# Substitutions in an antibody Fv against the M160 SRCR domain

The target is an SRCR domain of human scavenger receptor cysteine-rich type 1 protein M160.

Target (residues written without a prefix): LRLVGAHSPCYGRLEVKYQGEWGTVCHDRWSTRNAAVVCKQLGCGKPLHVFGMTYFKEASGPIWLDDVSCIGNESNIWDCEHSGWGKHNCVHREDVIVTCS

Starting Fv (heavy chain H:, light chain L:, each numbered sequentially): VH: QVQLVQSGAEVKKPGASVKVSCKASGYTVTYYYIEWVRQAPRQGLEWMGEINFATGYVRLNQKFKDRVTMTRDTSTSTVYMELSSLRSEDTAVYYCARDHKRGHFDYWGQGTLVTVSS VL: DIVMTQTPLSLSVTPGQPASISCRSSQSLLALDGYTYLYWYLHKPGQPPQLLIYEASNRFSGVPDRFSGSGSGTDFTLKISRVEAEDVGVYYCMQFLENQATFGGGTKVEIK

In silico complex, binder last:
Amino acid sequence: LRLVGAHSPCYGRLEVKYQGEWGTVCHDRWSTRNAAVVCKQLGCGKPLHVFGMTYFKEASGPIWLDDVSCIGNESNIWDCEHSGWGKHNCVHREDVIVTCS
Amino acid sequence: QVQLVQSGAEVKKPGASVKVSCKASGYTVTYYYIEWVRQAPRQGLEWMGEINFATGYVRLNQKFKDRVTMTRDTSTSTVYMELSSLRSEDTAVYYCARDHKRGHFDYWGQGTLVTVSS
Amino acid sequence: DIVMTQTPLSLSVTPGQPASISCRSSQSLLALDGYTYLYWYLHKPGQPPQLLIYEASNRFSGVPDRFSGSGSGTDFTLKISRVEAEDVGVYYCMQFLENQATFGGGTKVEIK
Repeated sequence: LRLVGAHSPCYGRLEVKYQGEWGTVCHDRWSTRNAAVVCKQLGCGKPLHVFGMTYFKEASGPIWLDDVSCIGNESNIWDCEHSGWGKHNCVHREDVIVTCS
Repeated sequence: QVQLVQSGAEVKKPGASVKVSCKASGYTVTYYYIEWVRQAPRQGLEWMGEINFATGYVRLNQKFKDRVTMTRDTSTSTVYMELSSLRSEDTAVYYCARDHKRGHFDYWGQGTLVTVSS
Repeated sequence: DIVMTQTPLSLSVTPGQPASISCRSSQSLLALDGYTYLYWYLHKPGQPPQLLIYEASNRFSGVPDRFSGSGSGTDFTLKISRVEAEDVGVYYCMQFLENQATFGGGTKVEIK
């Protein structure tokens, strides 16, 4: 798990590694609980309101997760309910951006 | 030209199940969730849950978690909502609606009256 | 669950006069993505509900400009600047924060 595209490991486009390949996560039904799991998994504090989202270059490659639905106590984002690895109806303009404190 | 066409009215006994269909046409169905909302007589609107047509992922109102099943058939562009263990308070008009963005229930089916009586 | 409280329960309005409907949520509807997950629907007799306002203040396509939404946080208002006969029905606010929808109890609007 990583946040890429900025000068901080605690904010950026969310990427997860699956089968040796980094891919993104779709924003479909993204929640505050999801963001909290990401921030905690990274050791980055609490999720924050995002500004300046136009800084991130659109990714290429797989979209690994969609319909992510965390309870909030999960250790890893992929432990939350989701549609299955690589199953989505998304484009990279819908990639999740996370900002942690 | 967007249409959501629901199955016809149903009369059921307590303890039975009902399965309501919602057939979508006139748009790219894989980009949308289908929402289910019901209204009992002289009551307000109540959201039951949703299904992602593309992935089949279902999110339910906790009130219905043990009694509602949602499925879709990609070959017919149809979503089904099944409510089990029916009670008289489940008498309602059941609506499907589509949603691309959170809360934009922009096109609705015509509604399906389900009557539960002994 | 987020509780949505609408007032008044009903309105009887002289045609051409303004109407105002209030909706209050039990917690803020502003999400981390910057969106306020508050919506207004009109349910006319014999028709399915129709979307009027999304994200608290934006009119949905085809909705007349006499309808306006305002508010933030927990307090929201739908205004109809000049009520017409076609505006009769029950108005519902709805929240969709955290992917769970809750409707208000509804406000019935009638013409005097």

All structures and effects on binding here are computed rather than measured, and reflect how a predictive model judges the interface.

## Step 1: H:Y31W and L:E98D

With H:Y31W and L:E98D together, computed binding goes up. In CDR-H1, the tyrosine only grazes target N89, while tryptophan extends that light contact to C90 and V91. In CDR-L3, the shorter aspartate keeps the S31 packing and the hydrogen bond to the T32 backbone, but gives up the bond to the T32 side chain and the R33 salt bridge. The larger ring may outweigh those losses, though neither substitution is tested alone. This variant becomes the template, the best design so far.

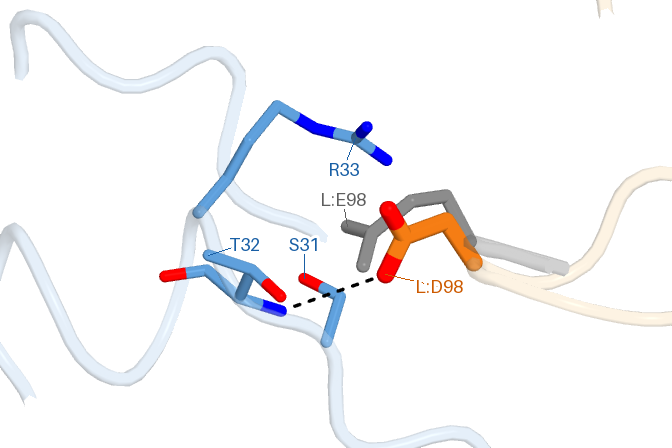
L:E98D beside target S31, T32 and R33, with the old side chain gray, the new one orange and target residues blue. Here and below, any dashes link polar atoms that lie close in one sampled model; the text follows the consensus of the predictions, so the two can differ.

## Step 2: H:N52K and H:R102G

Predicted affinity falls when H:N52K is paired with H:R102G. The CDR-H2 asparagine rests against target D67 and hydrogen-bonds to it, whereas lysine makes a salt bridge. Position H:102 in CDR-H3 only skims R29 either way. The Fv shifts, breaking the bonds from H:Y33 to D67 and from H:T30 to N89, so the long lysine may fit poorly despite its complementary charge. The template stays.

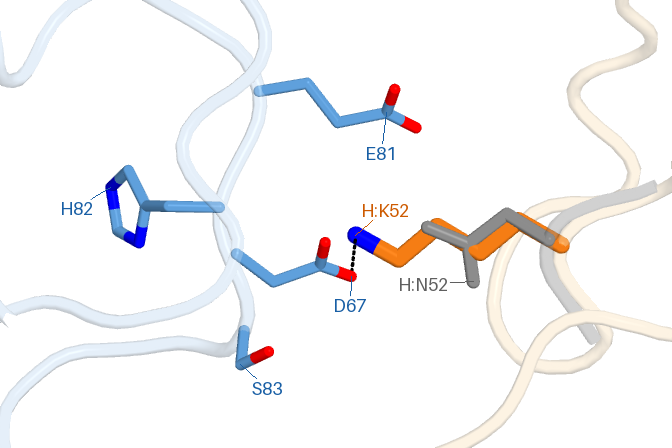
H:N52K near target D67, E81, H82 and S83, with the old binder superimposed on the new pose.

## Step 3: H:A54G

H:A54G alone raises predicted affinity and joins the template. The alanine in CDR-H2 sits against target N89, which glycine hardly reaches, so the contacts do not explain the gain. Glycine may allow a more relaxed loop backbone.

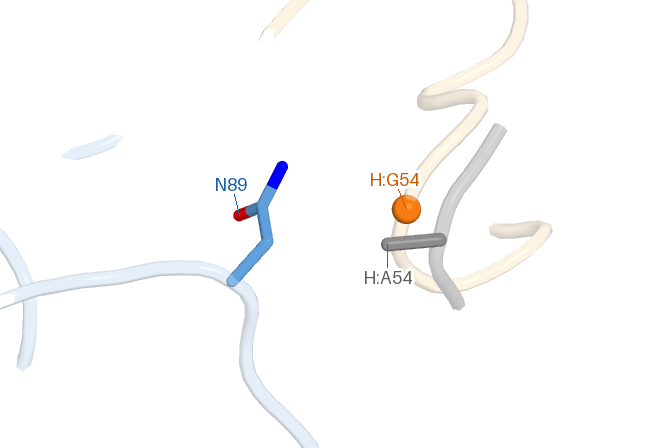
H:A54G next to target N89.

## Step 4: L:A31S

After L:A31S, computed binding is about the same. This CDR-L1 residue is peripheral, brushing target H49 as alanine and T32 as serine. Changes elsewhere may cancel out: H:R102 gains a hydrogen bond to the R29 backbone, for example, while H:K101 loses its D28 salt bridge. The template keeps alanine.

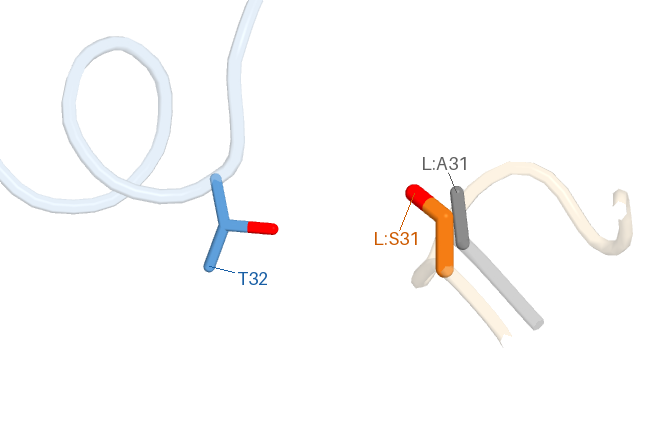
L:A31S next to target T32.

## Step 5: H:T55W and L:L32I

Combining H:T55W with L:L32I sends computed binding down, and neither is kept. The CDR-H2 threonine hydrogen-bonds to target D67 and S83 and nestles against S83 and H88, while tryptophan lies against E81 instead. In CDR-L1, isoleucine retains the leucine's packing and adds A35, but loses a backbone hydrogen bond to H49. The pose moves, and H:Y33 and H:N52 also lose their bonds to D67, suggesting that the bulky ring disrupts this polar cluster.

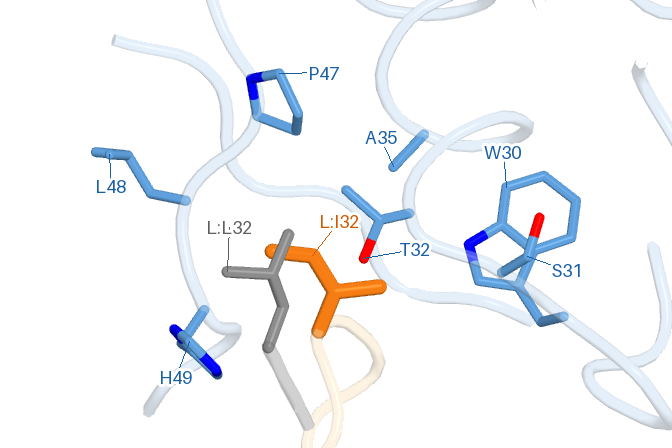
L:L32I among target W30, S31, T32, A35, P47, L48 and H49.

## Step 6: H:Y57R

H:Y57R lowers predicted affinity, so the template keeps its CDR-H2 tyrosine. Both side chains lie across target D67, E81 and H82. Arginine replaces the E81 hydrogen bond with a salt bridge and also bonds to the D67 backbone, which does not account for the drop. Perhaps a rigid ring suits this surface better than a flexible charged chain that is costly to desolvate.

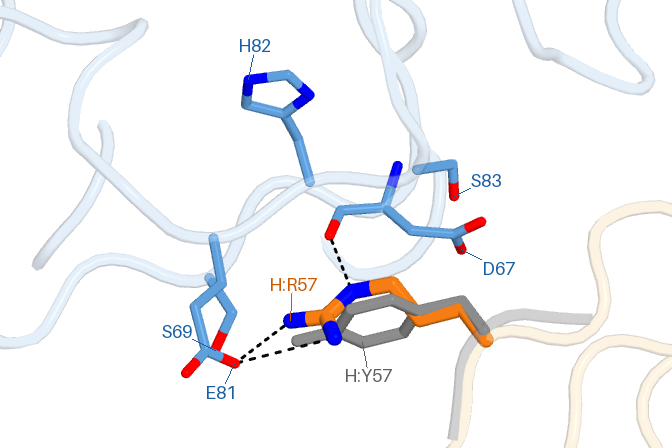
H:Y57R with target D67, S69, E81, H82 and S83.

## Step 7: H:E35Y and L:L32T

With H:E35Y and L:L32T, computed binding goes down sharply. H:E35 is one of the acids, along with H:E50 and H:D99, that form salt bridges to target R29, and tyrosine makes no stable target contact in its place. Threonine at L:32 keeps the L48 contact and the backbone bond with V50, but lets go of T32, P47 and H49. Lost charge pairing and reduced packing could both contribute. The template is unchanged.

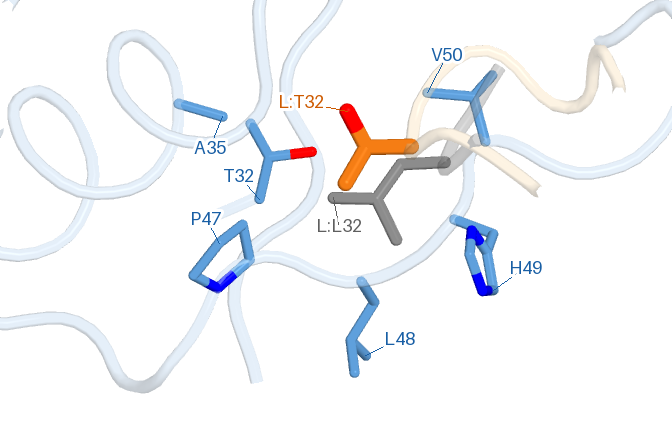
L:L32T among target T32, A35, P47, L48, H49 and V50.

## Step 8: H:D99K and H:K101V

The CDR-H3 pair H:D99K and H:K101V makes predicted affinity fall steeply and is discarded. In the template, H:D99 pairs with target R29, while H:K101 forms salt bridges to D28 and E94 and bonds to the N89 backbone. The variant cannot be placed reliably on the target, so its contacts are unknown. Putting a positive charge near R29 while removing the partner of D28 and E94 plausibly spoils the electrostatic match.

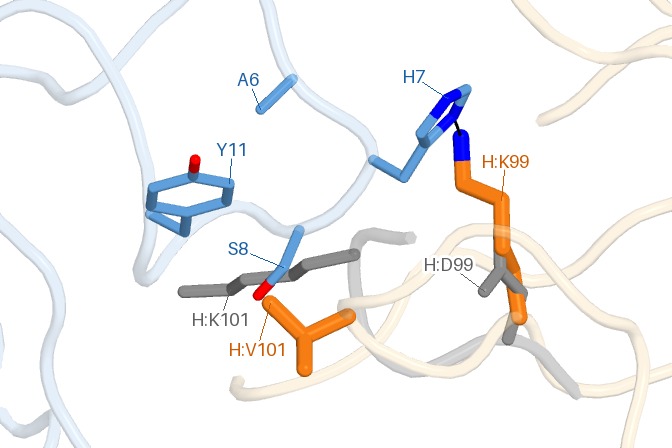
H:D99K and H:K101V with target A6, H7, S8 and Y11, the old binder overlaid on the new pose.

## Step 9: L:L32F and L:N99E

Computed binding goes far down with L:L32F plus L:N99E, and the template stands. Phenylalanine preserves most of the leucine's contacts but loses target H49. In CDR-L3, the asparagine leans on R29 and bonds to its backbone, whereas glutamate turns to R33 and S69. Meanwhile H:K101 loses its hold on D28 and N89. The new salt bridge to R33 may come at the expense of the fit around D28 and R29, but either substitution could be responsible.

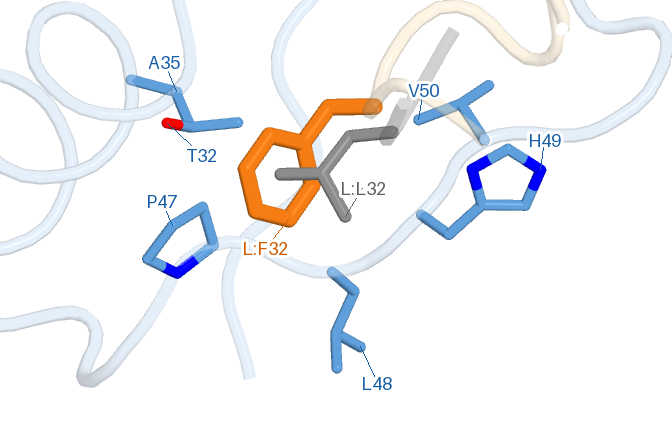
L:L32F among target T32, A35, P47, L48, H49 and V50.

## Step 10: L:D98E and L:N99G

When L:D98E restores the starting glutamate alongside L:N99G, predicted affinity rises, and both enter the template. As modelled just before this step, the aspartate already reaches target R33 and the T32 backbone. Glutamate adds S31 packing and a hydrogen bond to the T32 side chain. Glycine gives up most contact with R29, although the H:K101 backbone now bonds to that arginine. Longer reach and a more flexible CDR-L3 may both help, but their shares cannot be separated.

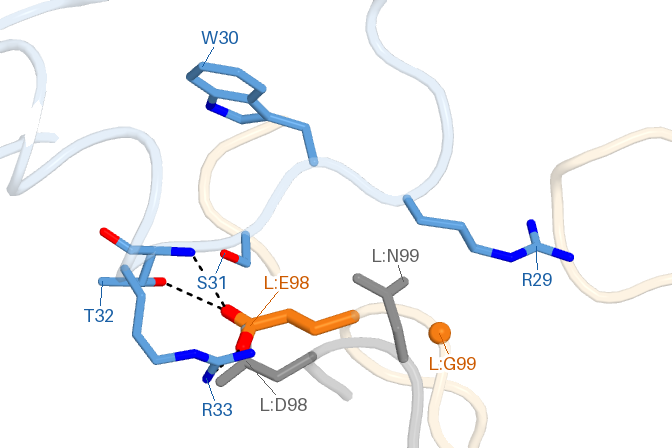
L:D98E and L:N99G beside target R29, W30, S31, T32 and R33.

## Step 11: H:Y33W

H:Y33W by itself brings a large fall in predicted affinity and is not kept. Like the CDR-H1 tyrosine, tryptophan rests on target R29 and hydrogen-bonds to D67, and it adds packing against D67. However, the Fv repositions: H:T30 loses its N89 bond, and H:W31 moves from C90 and V91 toward H88. The larger ring seems to fit only by displacing its neighbors.

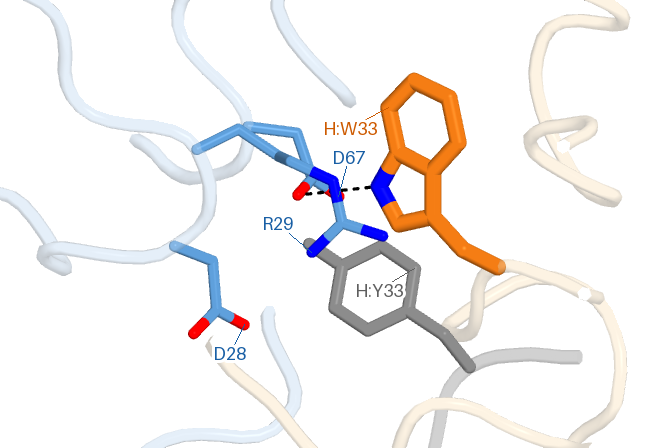
H:Y33W with target D28, R29 and D67.

## Step 12: H:N52S and L:A31T

Together, H:N52S and L:A31T drive computed binding far down, leaving the template as it is. The asparagine here hydrogen-bonds to both target D67 and N89, which serine scarcely reaches. L:A31 now has a backbone bond to H49, and threonine holds no lasting contact. Taken with step 2, this suggests that H:52 favors asparagine's length, although both tests include a second substitution.

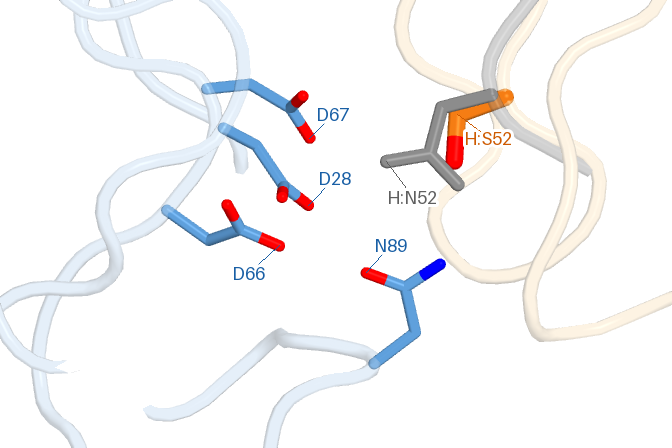
H:N52S with target D28, D66, D67 and N89.

## Step 13: H:T55I and H:Y57N

Predicted affinity falls with H:T55I and H:Y57N, so neither carries forward. Isoleucine contacts target D66, D67 and H88, but has no hydroxyl to bond with D67 and S83. Asparagine at H:57 stays on D67 while losing E81 and H82. The likely costs are a nonpolar group beside acidic residues and less coverage of the neighboring loop.

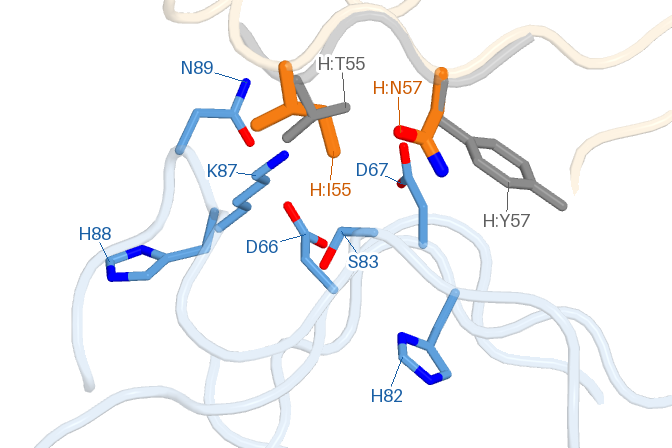
H:T55I and H:Y57N with target D66, D67, H82, S83, K87, H88 and N89.

## Step 14: H:R59N

With H:R59N, computed binding goes down. The CDR-H2 arginine lies against target R29 and hydrogen-bonds to the V68 backbone, while asparagine makes no persistent contact. Arginine's reach appears useful even next to another positive charge, and it remains in the template.

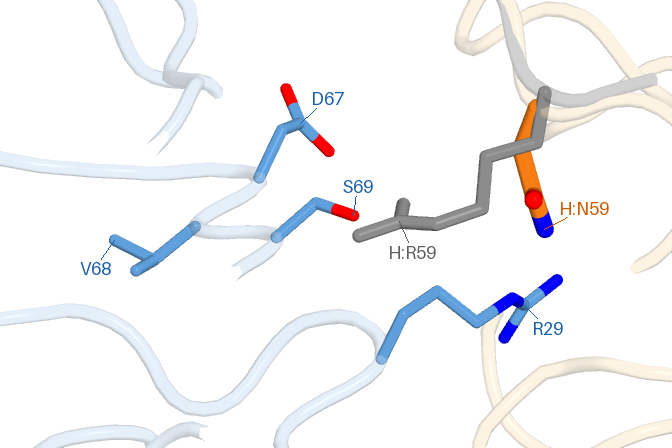
H:R59N with target R29, D67, V68 and S69.

## Step 15: H:T55L

The single substitution H:T55L cuts predicted affinity sharply and is dropped. No dependable bound arrangement emerges, so leucine's contacts cannot be read. Like tryptophan and isoleucine, it lacks the small hydroxyl-bearing side chain that links target D67 and S83. This step isolates the position and supports the inference that those hydrogen bonds matter.

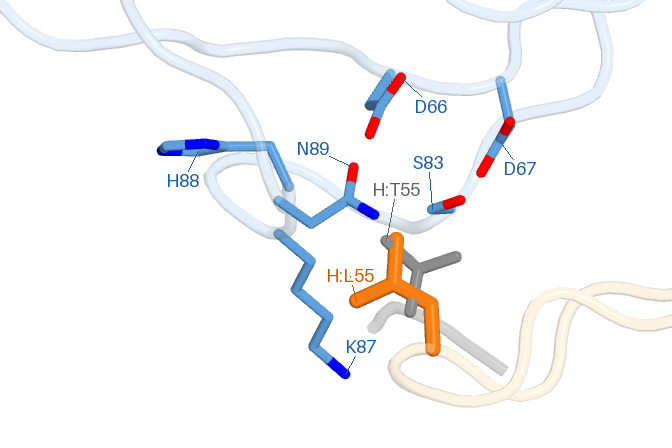
H:T55L with target D66, D67, S83, K87, H88 and N89.

## Step 16: H:Y33Q and L:E98L

For H:Y33Q with L:E98L, computed binding goes down steeply, and the template is retained. The modelled complex is too uncertain to assign new contacts. The pair removes the ring spanning target R29 and D67 as well as the carboxylate that engages T32 and R33, and either loss could be costly.

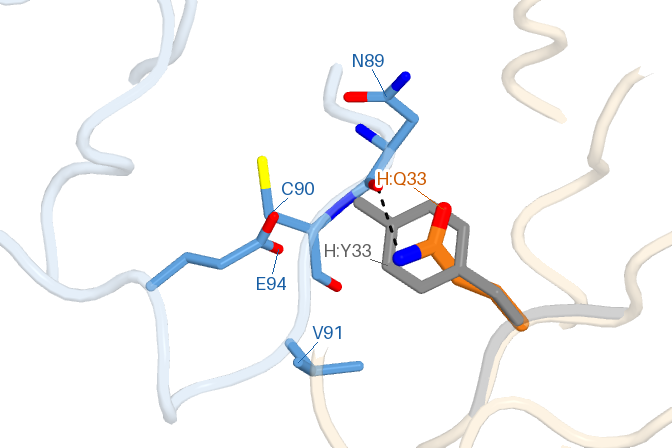
H:Y33Q with target N89, C90, V91 and E94, the old binder superimposed on the new pose.

## The final design and what the target favors

The best design is the template from step 10, which differs from the start by H:Y31W, H:A54G and L:N99G. Its predicted affinity is far higher than the start's, and its interface is modelled with confidence.

Final Fv: VH: QVQLVQSGAEVKKPGASVKVSCKASGYTVTWYYIEWVRQAPRQGLEWMGEINFGTGYVRLNQKFKDRVTMTRDTSTSTVYMELSSLRSEDTAVYYCARDHKRGHFDYWGQGTLVTVSS VL: DIVMTQTPLSLSVTPGQPASISCRSSQSLLALDGYTYLYWYLHKPGQPPQLLIYEASNRFSGVPDRFSGSGSGTDFTLKISRVEAEDVGVYYCMQFLEGQATFGGGTKVEIK

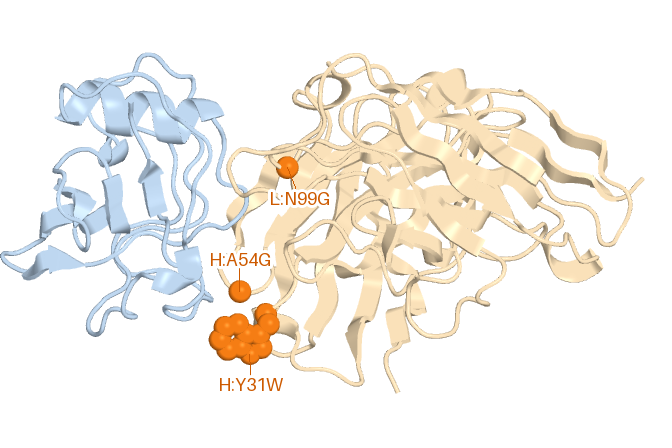
The whole final complex, with the target pale blue, the binder pale orange and side chains that differ from the start as orange spheres.

The predictions favor a binder that surrounds target R29 with acids at H:35, H:50 and H:99 and packs it with H:Y33, H:R59 and L:F96. Lysine at H:101 complements the nearby D28 and E94. Around D67, they favor precisely sized hydrogen-bonding groups: tyrosine at H:33, asparagine at H:52 and threonine at H:55, with H:Y57 extending over E81 and H82.

Toward the edges, the favored design has tryptophan at H:31 against N89, C90 and V91, glutamate at L:98 for T32 and R33, and leucine at L:32 against T32 and H49. Glycine suits H:54 and is accommodated at L:99. Apart from H:54, these edge preferences rest on paired substitutions and are less certain.

The predictions argue against removing or reversing the charges around R29, placing hydrophobic residues at H:55, enlarging H:33 or shortening H:59. An extra salt bridge is no guarantee either, since the variants that add one at H:52, H:57 or L:99 all have lower computed binding.